Designing an antibody against an MmcQ-like protein

The target is an MmcQ-like protein from Porphyromonas, its residues written without a prefix: MTDIIQVREFCLSLPEATESFPFDDQTLVFKVMGKIFAIIPLDEEKESVALKSTEEVARKIRERYDSNVIPAPHLNKKYWSRIRLQREIPSALVEQLIKHSYCCVVKKLPKYLIKEYPQLLSVDDEAFDF

The starting antibody Fv, with heavy (H:) and light (L:) chains each numbered sequentially: VH: EVQLVQSGAEVKKPGASVKVSCKASGYIFTDYFIYWVRQAPGQGLEWIGEIIANADEINFNEKFKSRATLTVDTSTSTAYLELSSLRSEDTAVYYCARSPGDVYWGQGTLVTVSS VL: DIQMTQSPSSLSASVGDRVTITCKASQNVEKYLAWFQQKPGKAPKGLIRSAKTLQSGVPSRFSGSGSGTDFTLTISSLQPEDFATYYCQQSYDSELTFGQGTKVEIK

In silico complex, binder last:
Amino acid sequence: MTDIIQVREFCLSLPEATESFPFDDQTLVFKVMGKIFAIIPLDEEKESVALKSTEEVARKIRERYDSNVIPAPHLNKKYWSRIRLQREIPSALVEQLIKHSYCCVVKKLPKYLIKEYPQLLSVDDEAFDF
Amino acid sequence: EVQLVQSGAEVKKPGASVKVSCKASGYIFTDYFIYWVRQAPGQGLEWIGEIIANADEINFNEKFKSRATLTVDTSTSTAYLELSSLRSEDTAVYYCARSPGDVYWGQGTLVTVSS
Amino acid sequence: DIQMTQSPSSLSASVGDRVTITCKASQNVEKYLAWFQQKPGKAPKGLIRSAKTLQSGVPSRFSGSGSGTDFTLTISSLQPEDFATYYCQQSYDSELTFGQGTKVEIK
Repeated sequence: MTDIIQVREFCLSLPEATESFPFDDQTLVFKVMGKIFAIIPLDEEKESVALKSTEEVARKIRERYDSNVIPAPHLNKKYWSRIRLQREIPSALVEQLIKHSYCCVVKKLPKYLIKEYPQLLSVDDEAFDF
Repeated sequence: EVQLVQSGAEVKKPGASVKVSCKASGYIFTDYFIYWVRQAPGQGLEWIGEIIANADEINFNEKFKSRATLTVDTSTSTAYLELSSLRSEDTAVYYCARSPGDVYWGQGTLVTVSS
Repeated sequence: DIQMTQSPSSLSASVGDRVTITCKASQNVEKYLAWFQQKPGKAPKGLIRSAKTLQSGVPSRFSGSGSGTDFTLTISSLQPEDFATYYCQQSYDSELTFGQGTKVEIK
């Protein structure tokens, strides 16, 4: 994924994913069952997406990709990273990170939602090759 | 219209706890964050912490982390700050605020800690 | 944490004056900078978010500029209701911080 349009389309392809502008008309937010899994700021020259991960994944991707993957503004920097959509960031990795973020969020949902929406578990959270 | 209405003034003794409520209306409560700020008499604004319910996060000013508890009740659109082991320097007006986007503030709750 | 330093700490001005208040962050906060107005005995009021964006209902005489570490709030033509204390706040970090405030007084 090389731009925010492709990121948006992929986020919306995930089960029960929704988009909205809860804060202002320049901050696009993606949720699953009311919980945020991706944030796209639309008013920036530097296209990026903020995503959640495990602490280990966050540490490793920040080390590997240096200034292109940094802690996300405002949110818990242990788990939330901003990924700049630059050519040095592989498109397959961005897709994998979006799926990982979605899965991290789904794991913490109440069990009754998982039972009612079993498709939430259809997204593969594959191990990263660091 | 966005409104944040806080509970009334409190007078407490050192060592007690206080729980301040912040009832929100006029917007989708779970779409926004609530943070808490205090202002001691004649002083500036001091951020206490925030609860980001739709990201399952609570962030604190380290100064308050051991004594402050932030919760929300989404069924009543109400946020709560509880501050324990009160001291005289905790005397302040306590505010809640909605973030991010346009920031709206509650009217403030005076908490007085005296023996 | 990120320290926010405002200048000046206070100023005196007349109605109609152009007023400029600066805010300096101890590290890069990008555009994640807000300005608030507070009158004595009242809650703060949001003025500017994201360094430059006017909050809904705020008069156009208020403007914000800057990014990174150096930010400015400008009141183009000071009005009687603008005599207040002004605070900047960064929201780049998960631990938010305010500047110490700038009091604008009538001359």

Every structure and outcome here is computed rather than measured, with each effect found by comparing predicted interfaces.

1. Which better describes the H:E57Q mutant: a stronger predicted binder than the starting design, or a weaker one? A much weaker one. In CDR-H2, H:E57 lies against the target's N76 and hydrogen-bonds to its backbone and to W80. Glutamine leaves no reliable binding pose. It has a similar shape but trades an acceptor for a donor and loses the charge, so the carboxylate probably matters. The starting design remains the running best.

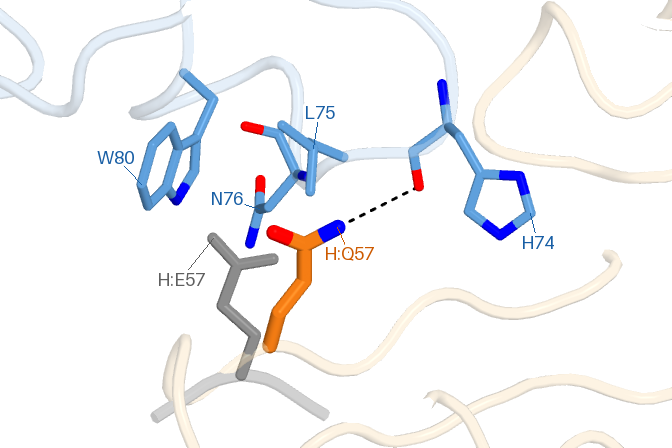
H:E57Q near H74, L75, N76 and W80, with the old side chain gray, the new one orange and target residues blue. Each close-up shows one of several predicted models, with close polar atoms joined by dashes; the text follows the consensus of the predictions, so the two can differ.

2. What is the predicted binding outcome of H:F33Y? A large reduction. H:F33, in CDR-H1, rests against F23 and H74, whereas the tyrosine mutant cannot be placed with confidence. The extra hydroxyl may be hard to fit or to satisfy between these rings. Phenylalanine stays.

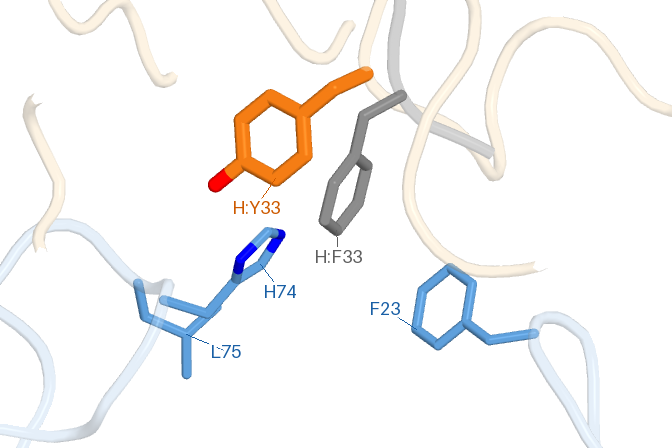
H:F33Y beside the target's F23, H74 and L75.

3. Is the H:D31H mutant expected to bind less or more avidly than the running best? Far less avidly. H:D31, in CDR-H1, touches P22 and forms a salt bridge with K31. Histidine is bulkier and offers the lysine no negative charge, which may be why no dependable pose emerges. Aspartate stays.

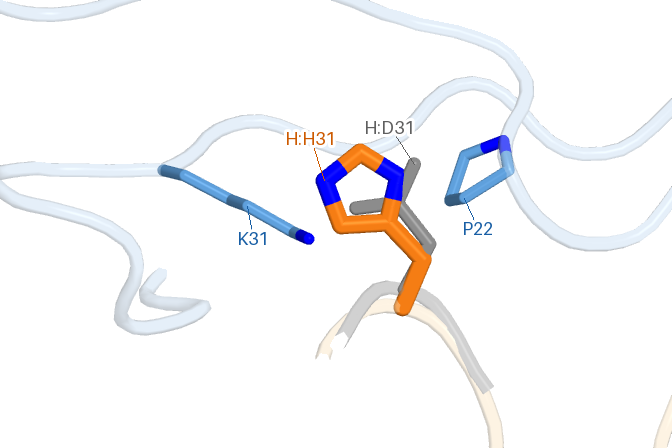
H:D31H beside the target's P22 and K31.

4. Does H:P100G give a stronger predicted binder or a weaker one? A stronger one. The CDR-H3 proline sits against F23, which glycine only grazes, but the backbone of L:S91 gains a hydrogen bond to H74. A more flexible loop may let the neighboring light chain settle against the target. This mutant becomes the running best.

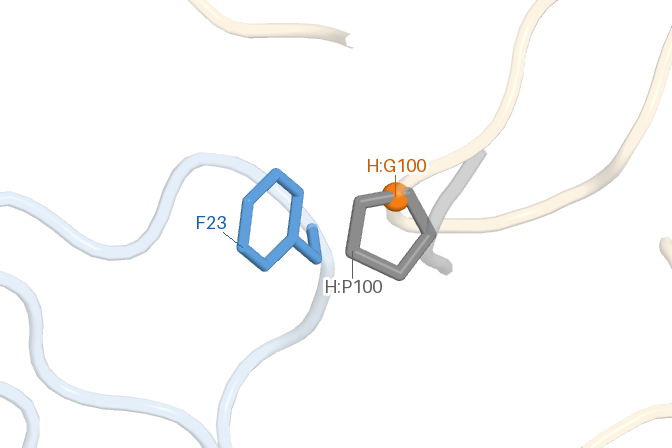
H:P100G beside the target's F23.

5. What does H:G101P do to modelled binding? It reduces it sharply. H:G101, the next residue in CDR-H3, only brushes F23, and with proline there the pose is uncertain. Little direct contact is at stake, so the loop may need a backbone shape that proline cannot adopt. Glycine stays.

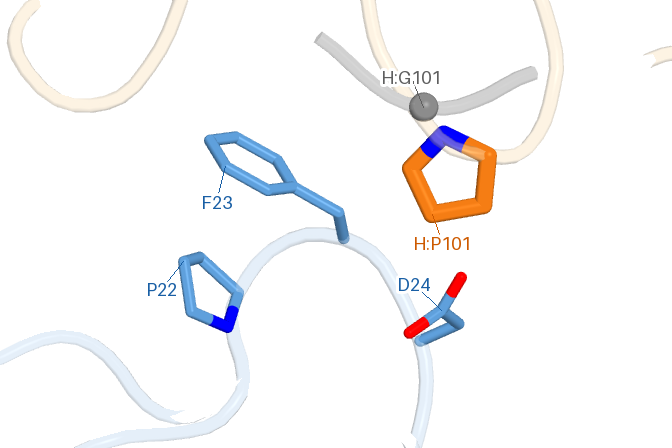
H:G101P laid onto the earlier design's pose, near the target's P22, F23 and D24.

6. Should we expect the H:G101R mutant to bind less or more avidly? Far less avidly, by prediction. Arginine might seem a good partner for the nearby D24, yet it too gives no trustworthy pose. With both a rigid and a flexible side chain disfavored, glycine's small size or backbone freedom is probably what counts. The replacement is dropped.

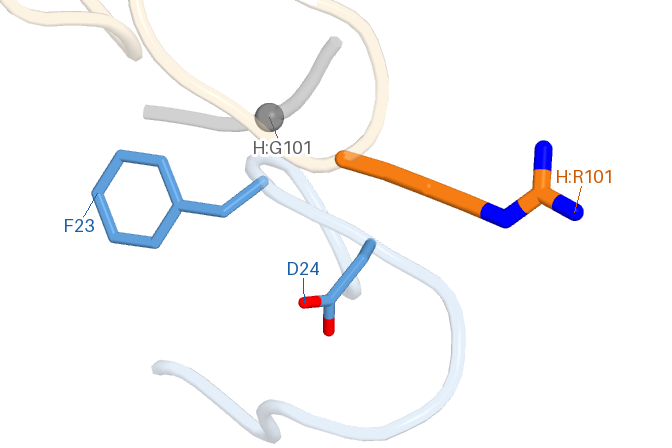
H:G101R beside the target's F23 and D24.

7. Is H:N59W a stronger or a weaker predicted binder than the running best? A much weaker one. H:N59, in CDR-H2, makes only light contact with N76. Tryptophan yields no settled pose, perhaps because its large ring crowds the target loop running from H74 to K77. Asparagine stays.

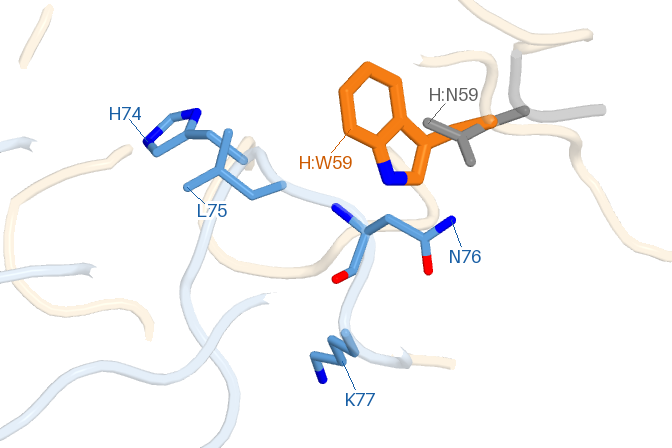
H:N59W beside the target's H74, L75, N76 and K77.

8. What is the computed outcome of H:G100S? A large reduction. The glycine barely reaches F23, and serine leaves the complex unresolved. Size alone cannot be the reason, since the larger proline held a pose here. A polar hydroxyl may sit poorly by F23, or serine may favor another loop shape. Glycine stays.

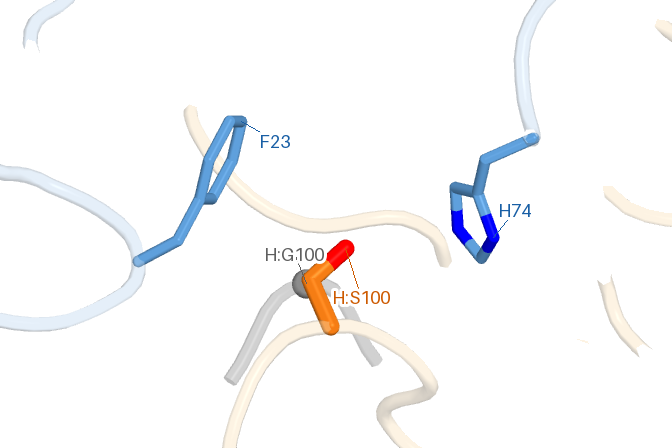
H:G100S beside the target's F23 and H74.

9. Is H:F33P+H:E50S predicted to bind less or more avidly? Less avidly. Proline only skims F23, where phenylalanine packed against both F23 and H74, and serine gives up the hydrogen bond from H:E50, in CDR-H2, to H74. L:Y32 moves against H74 while L:L96 loses touch with it. Both replacements plausibly loosen the hold on this histidine, and neither is kept.

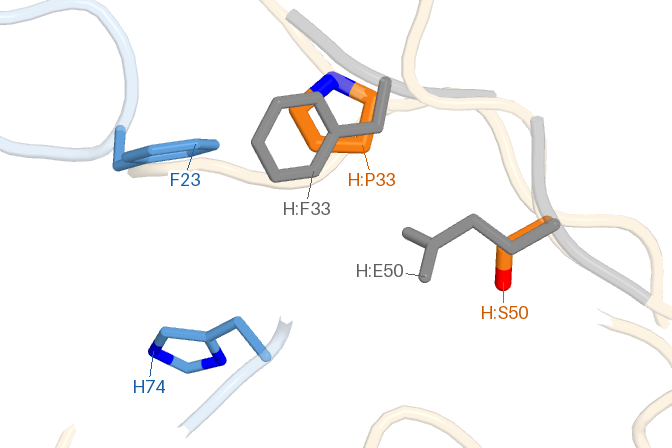
H:F33P+H:E50S beside the target's F23 and H74.

10. Which describes H:Y32H+H:A55V: a stronger predicted binder, or a weaker one? A stronger one. In CDR-H1, tyrosine hydrogen-bonds to the P22 backbone and leans on F23, while histidine only grazes them. In CDR-H2, alanine scarcely reaches K52, L75 and W80, while valine packs against I36, L75 and W80. Filling that hydrophobic patch is a plausible gain, though neither replacement is tested alone. Both enter the running best.

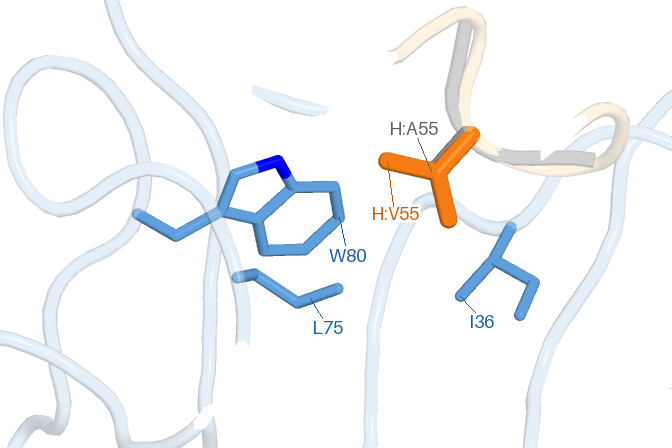
H:A55V beside the target's I36, L75 and W80.

11. What is the predicted binding outcome of H:N54D+H:G100P? No meaningful shift. Aspartate in CDR-H2 keeps asparagine's packing and backbone hydrogen bond with I36 and adds a salt bridge to K31. Proline regains its contact with F23, but H74 loses the L:S91 hydrogen bond and the L:L96 packing. Gains and losses may cancel, and the running best is unchanged.

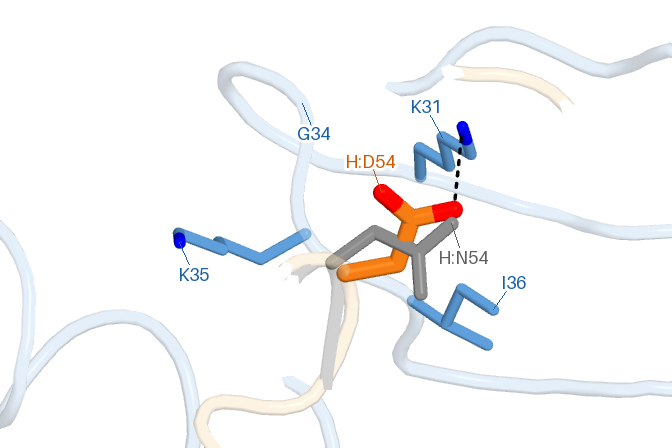
H:N54D beside the target's K31, G34, K35 and I36.

12. Does the prediction have H:N54D+H:V103T binding less or more avidly? Less avidly. Aspartate again bridges to K31 and holds I36, but H:I52 no longer packs against L75. Neither valine nor threonine at H:103, in CDR-H3, steadily touches the target, so any effect there is probably indirect. A new salt bridge evidently guarantees no gain, and both replacements are dropped.

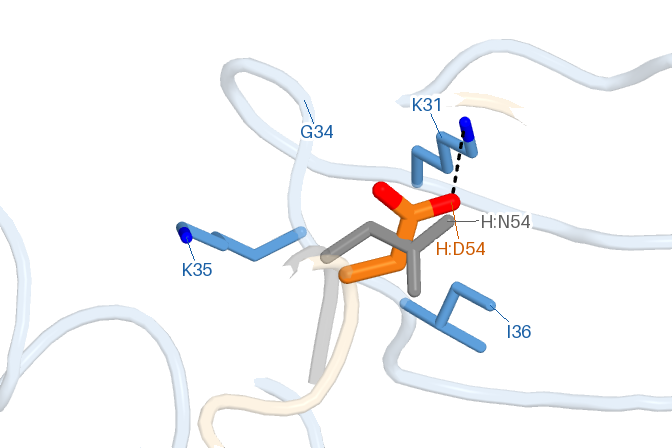
H:N54D with the target's K31, G34, K35 and I36.

13. Is H:I52V+L:E30D a stronger or a weaker predicted binder? A much weaker one. Each side chain is a carbon shorter. In CDR-H2, valine hardly reaches L75, which isoleucine packed against, and H:E57 also loses contact with L75. In CDR-L1, aspartate escapes the like charge of E44 but forfeits the salt bridge to R82. Reach seems to matter at one or both sites, and neither replacement is kept.

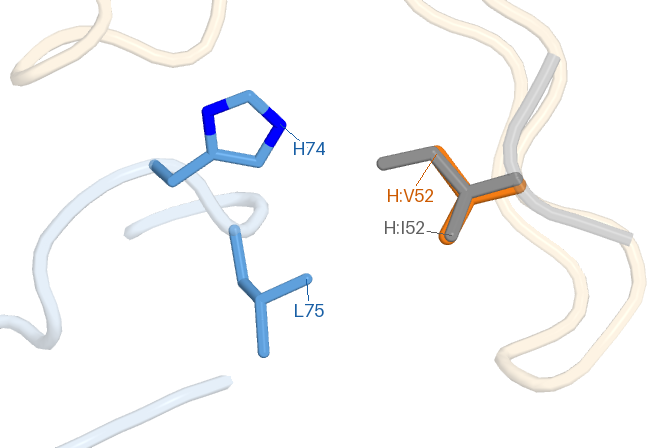
H:I52V beside the target's H74 and L75.

14. How does modelled binding respond to H:G101D+L:S94V? It drops steeply. H:G101 lightly touches F23, as L:S94 in CDR-L3 does H74 and L75, and the mutant has no credible pose. Aspartate near D24 could add repulsion to the apparent need for glycine at H:101, though valine may also contribute. The running best stands.

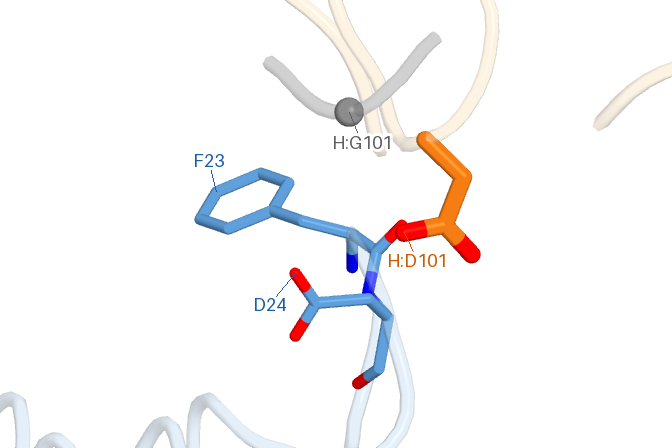
H:G101D laid onto the earlier design's pose, near the target's F23 and D24.

15. Is H:V55W+L:S91Y expected to bind less or more avidly? More avidly. Tryptophan leaves valine's hydrophobic patch and only brushes G34 and K35. In CDR-L3, tyrosine packs against H74 in place of serine's backbone hydrogen bond. The heavy chain readjusts: H:F33 shifts from H74 to L75, H:E50 presses against H74, and H:A53 meets W80. The backbone hydrogen bonds from H:A53 to K35 and from H:N54 to I36 disappear. The repacking around H74 and L75 may outweigh these losses, but the credit cannot be divided. Both replacements join the running best.

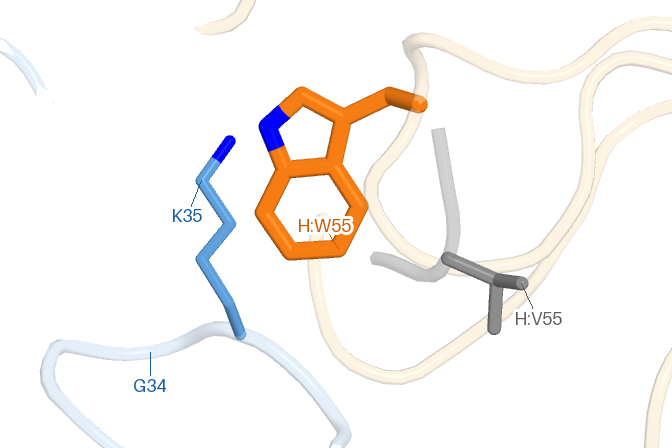
H:V55W near the target's G34 and K35, with the old binder laid onto the new pose.

16. Does H:W55A+H:S99H make a stronger or a weaker predicted binder? A much weaker one. Tryptophan only skims G34 and K35, H:S99 in CDR-H3 only skims H74, and the mutant cannot be positioned reliably. Earlier designs accommodated alanine at H:55, so crowding by the new histidine is a reasonable but unproven suspect. Neither replacement is kept.

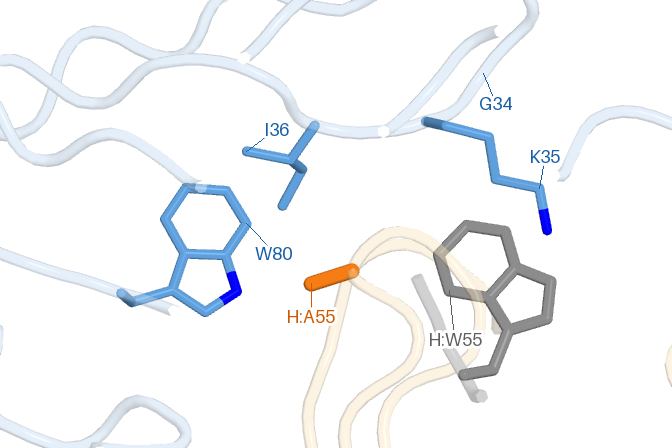
H:W55A laid onto the earlier design's pose, near the target's G34, K35, I36 and W80.

The best design overall is mutant 15, which differs from the start by H:Y32H+H:A55W+H:P100G+L:S91Y. Its interface is modelled with confidence, and it is predicted to bind far better than the starting design.

Its sequence: VH: EVQLVQSGAEVKKPGASVKVSCKASGYIFTDHFIYWVRQAPGQGLEWIGEIIANWDEINFNEKFKSRATLTVDTSTSTAYLELSSLRSEDTAVYYCARSGGDVYWGQGTLVTVSS VL: DIQMTQSPSSLSASVGDRVTITCKASQNVEKYLAWFQQKPGKAPKGLIRSAKTLQSGVPSRFSGSGSGTDFTLTISSLQPEDFATYYCQQYYDSELTFGQGTKVEIK

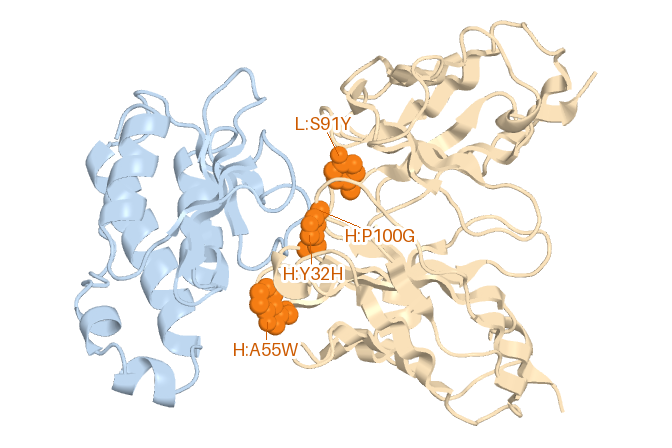
The whole final complex, with the target pale blue, the binder pale orange and side chains that differ from the start as orange spheres.

What does this target want from a binder? The predictions favor a close fit around its P73 to K77 loop. H:E50 hydrogen-bonds to H74, L:Y91 packs against it, and L:Y92 binds its backbone while joining L:Y32 against P73. H:N59 hydrogen-bonds to N76. The hydrophobic F23, I36 and L75 suit nonpolar partners, with phenylalanine at H:33 touching all of them and isoleucine at H:52 reaching L75. H:H32 also meets F23 and the P22 backbone.

Around this core, the predictions favor complementary charges: H:D31 for K31, H:E57 for K52 and the W80 hydrogen bond, L:E30 for R82, and the framework residue L:R49 for D24. In CDR-H3 they favor glycine at both H:100 and H:101, despite how little these touch the target.

They argue against removing the charge at H:31 or H:57, adding a hydroxyl at H:33 or H:100, putting a bulky ring at H:59, or replacing H:G101. Shortening H:I52 and L:E30 together is also disfavored.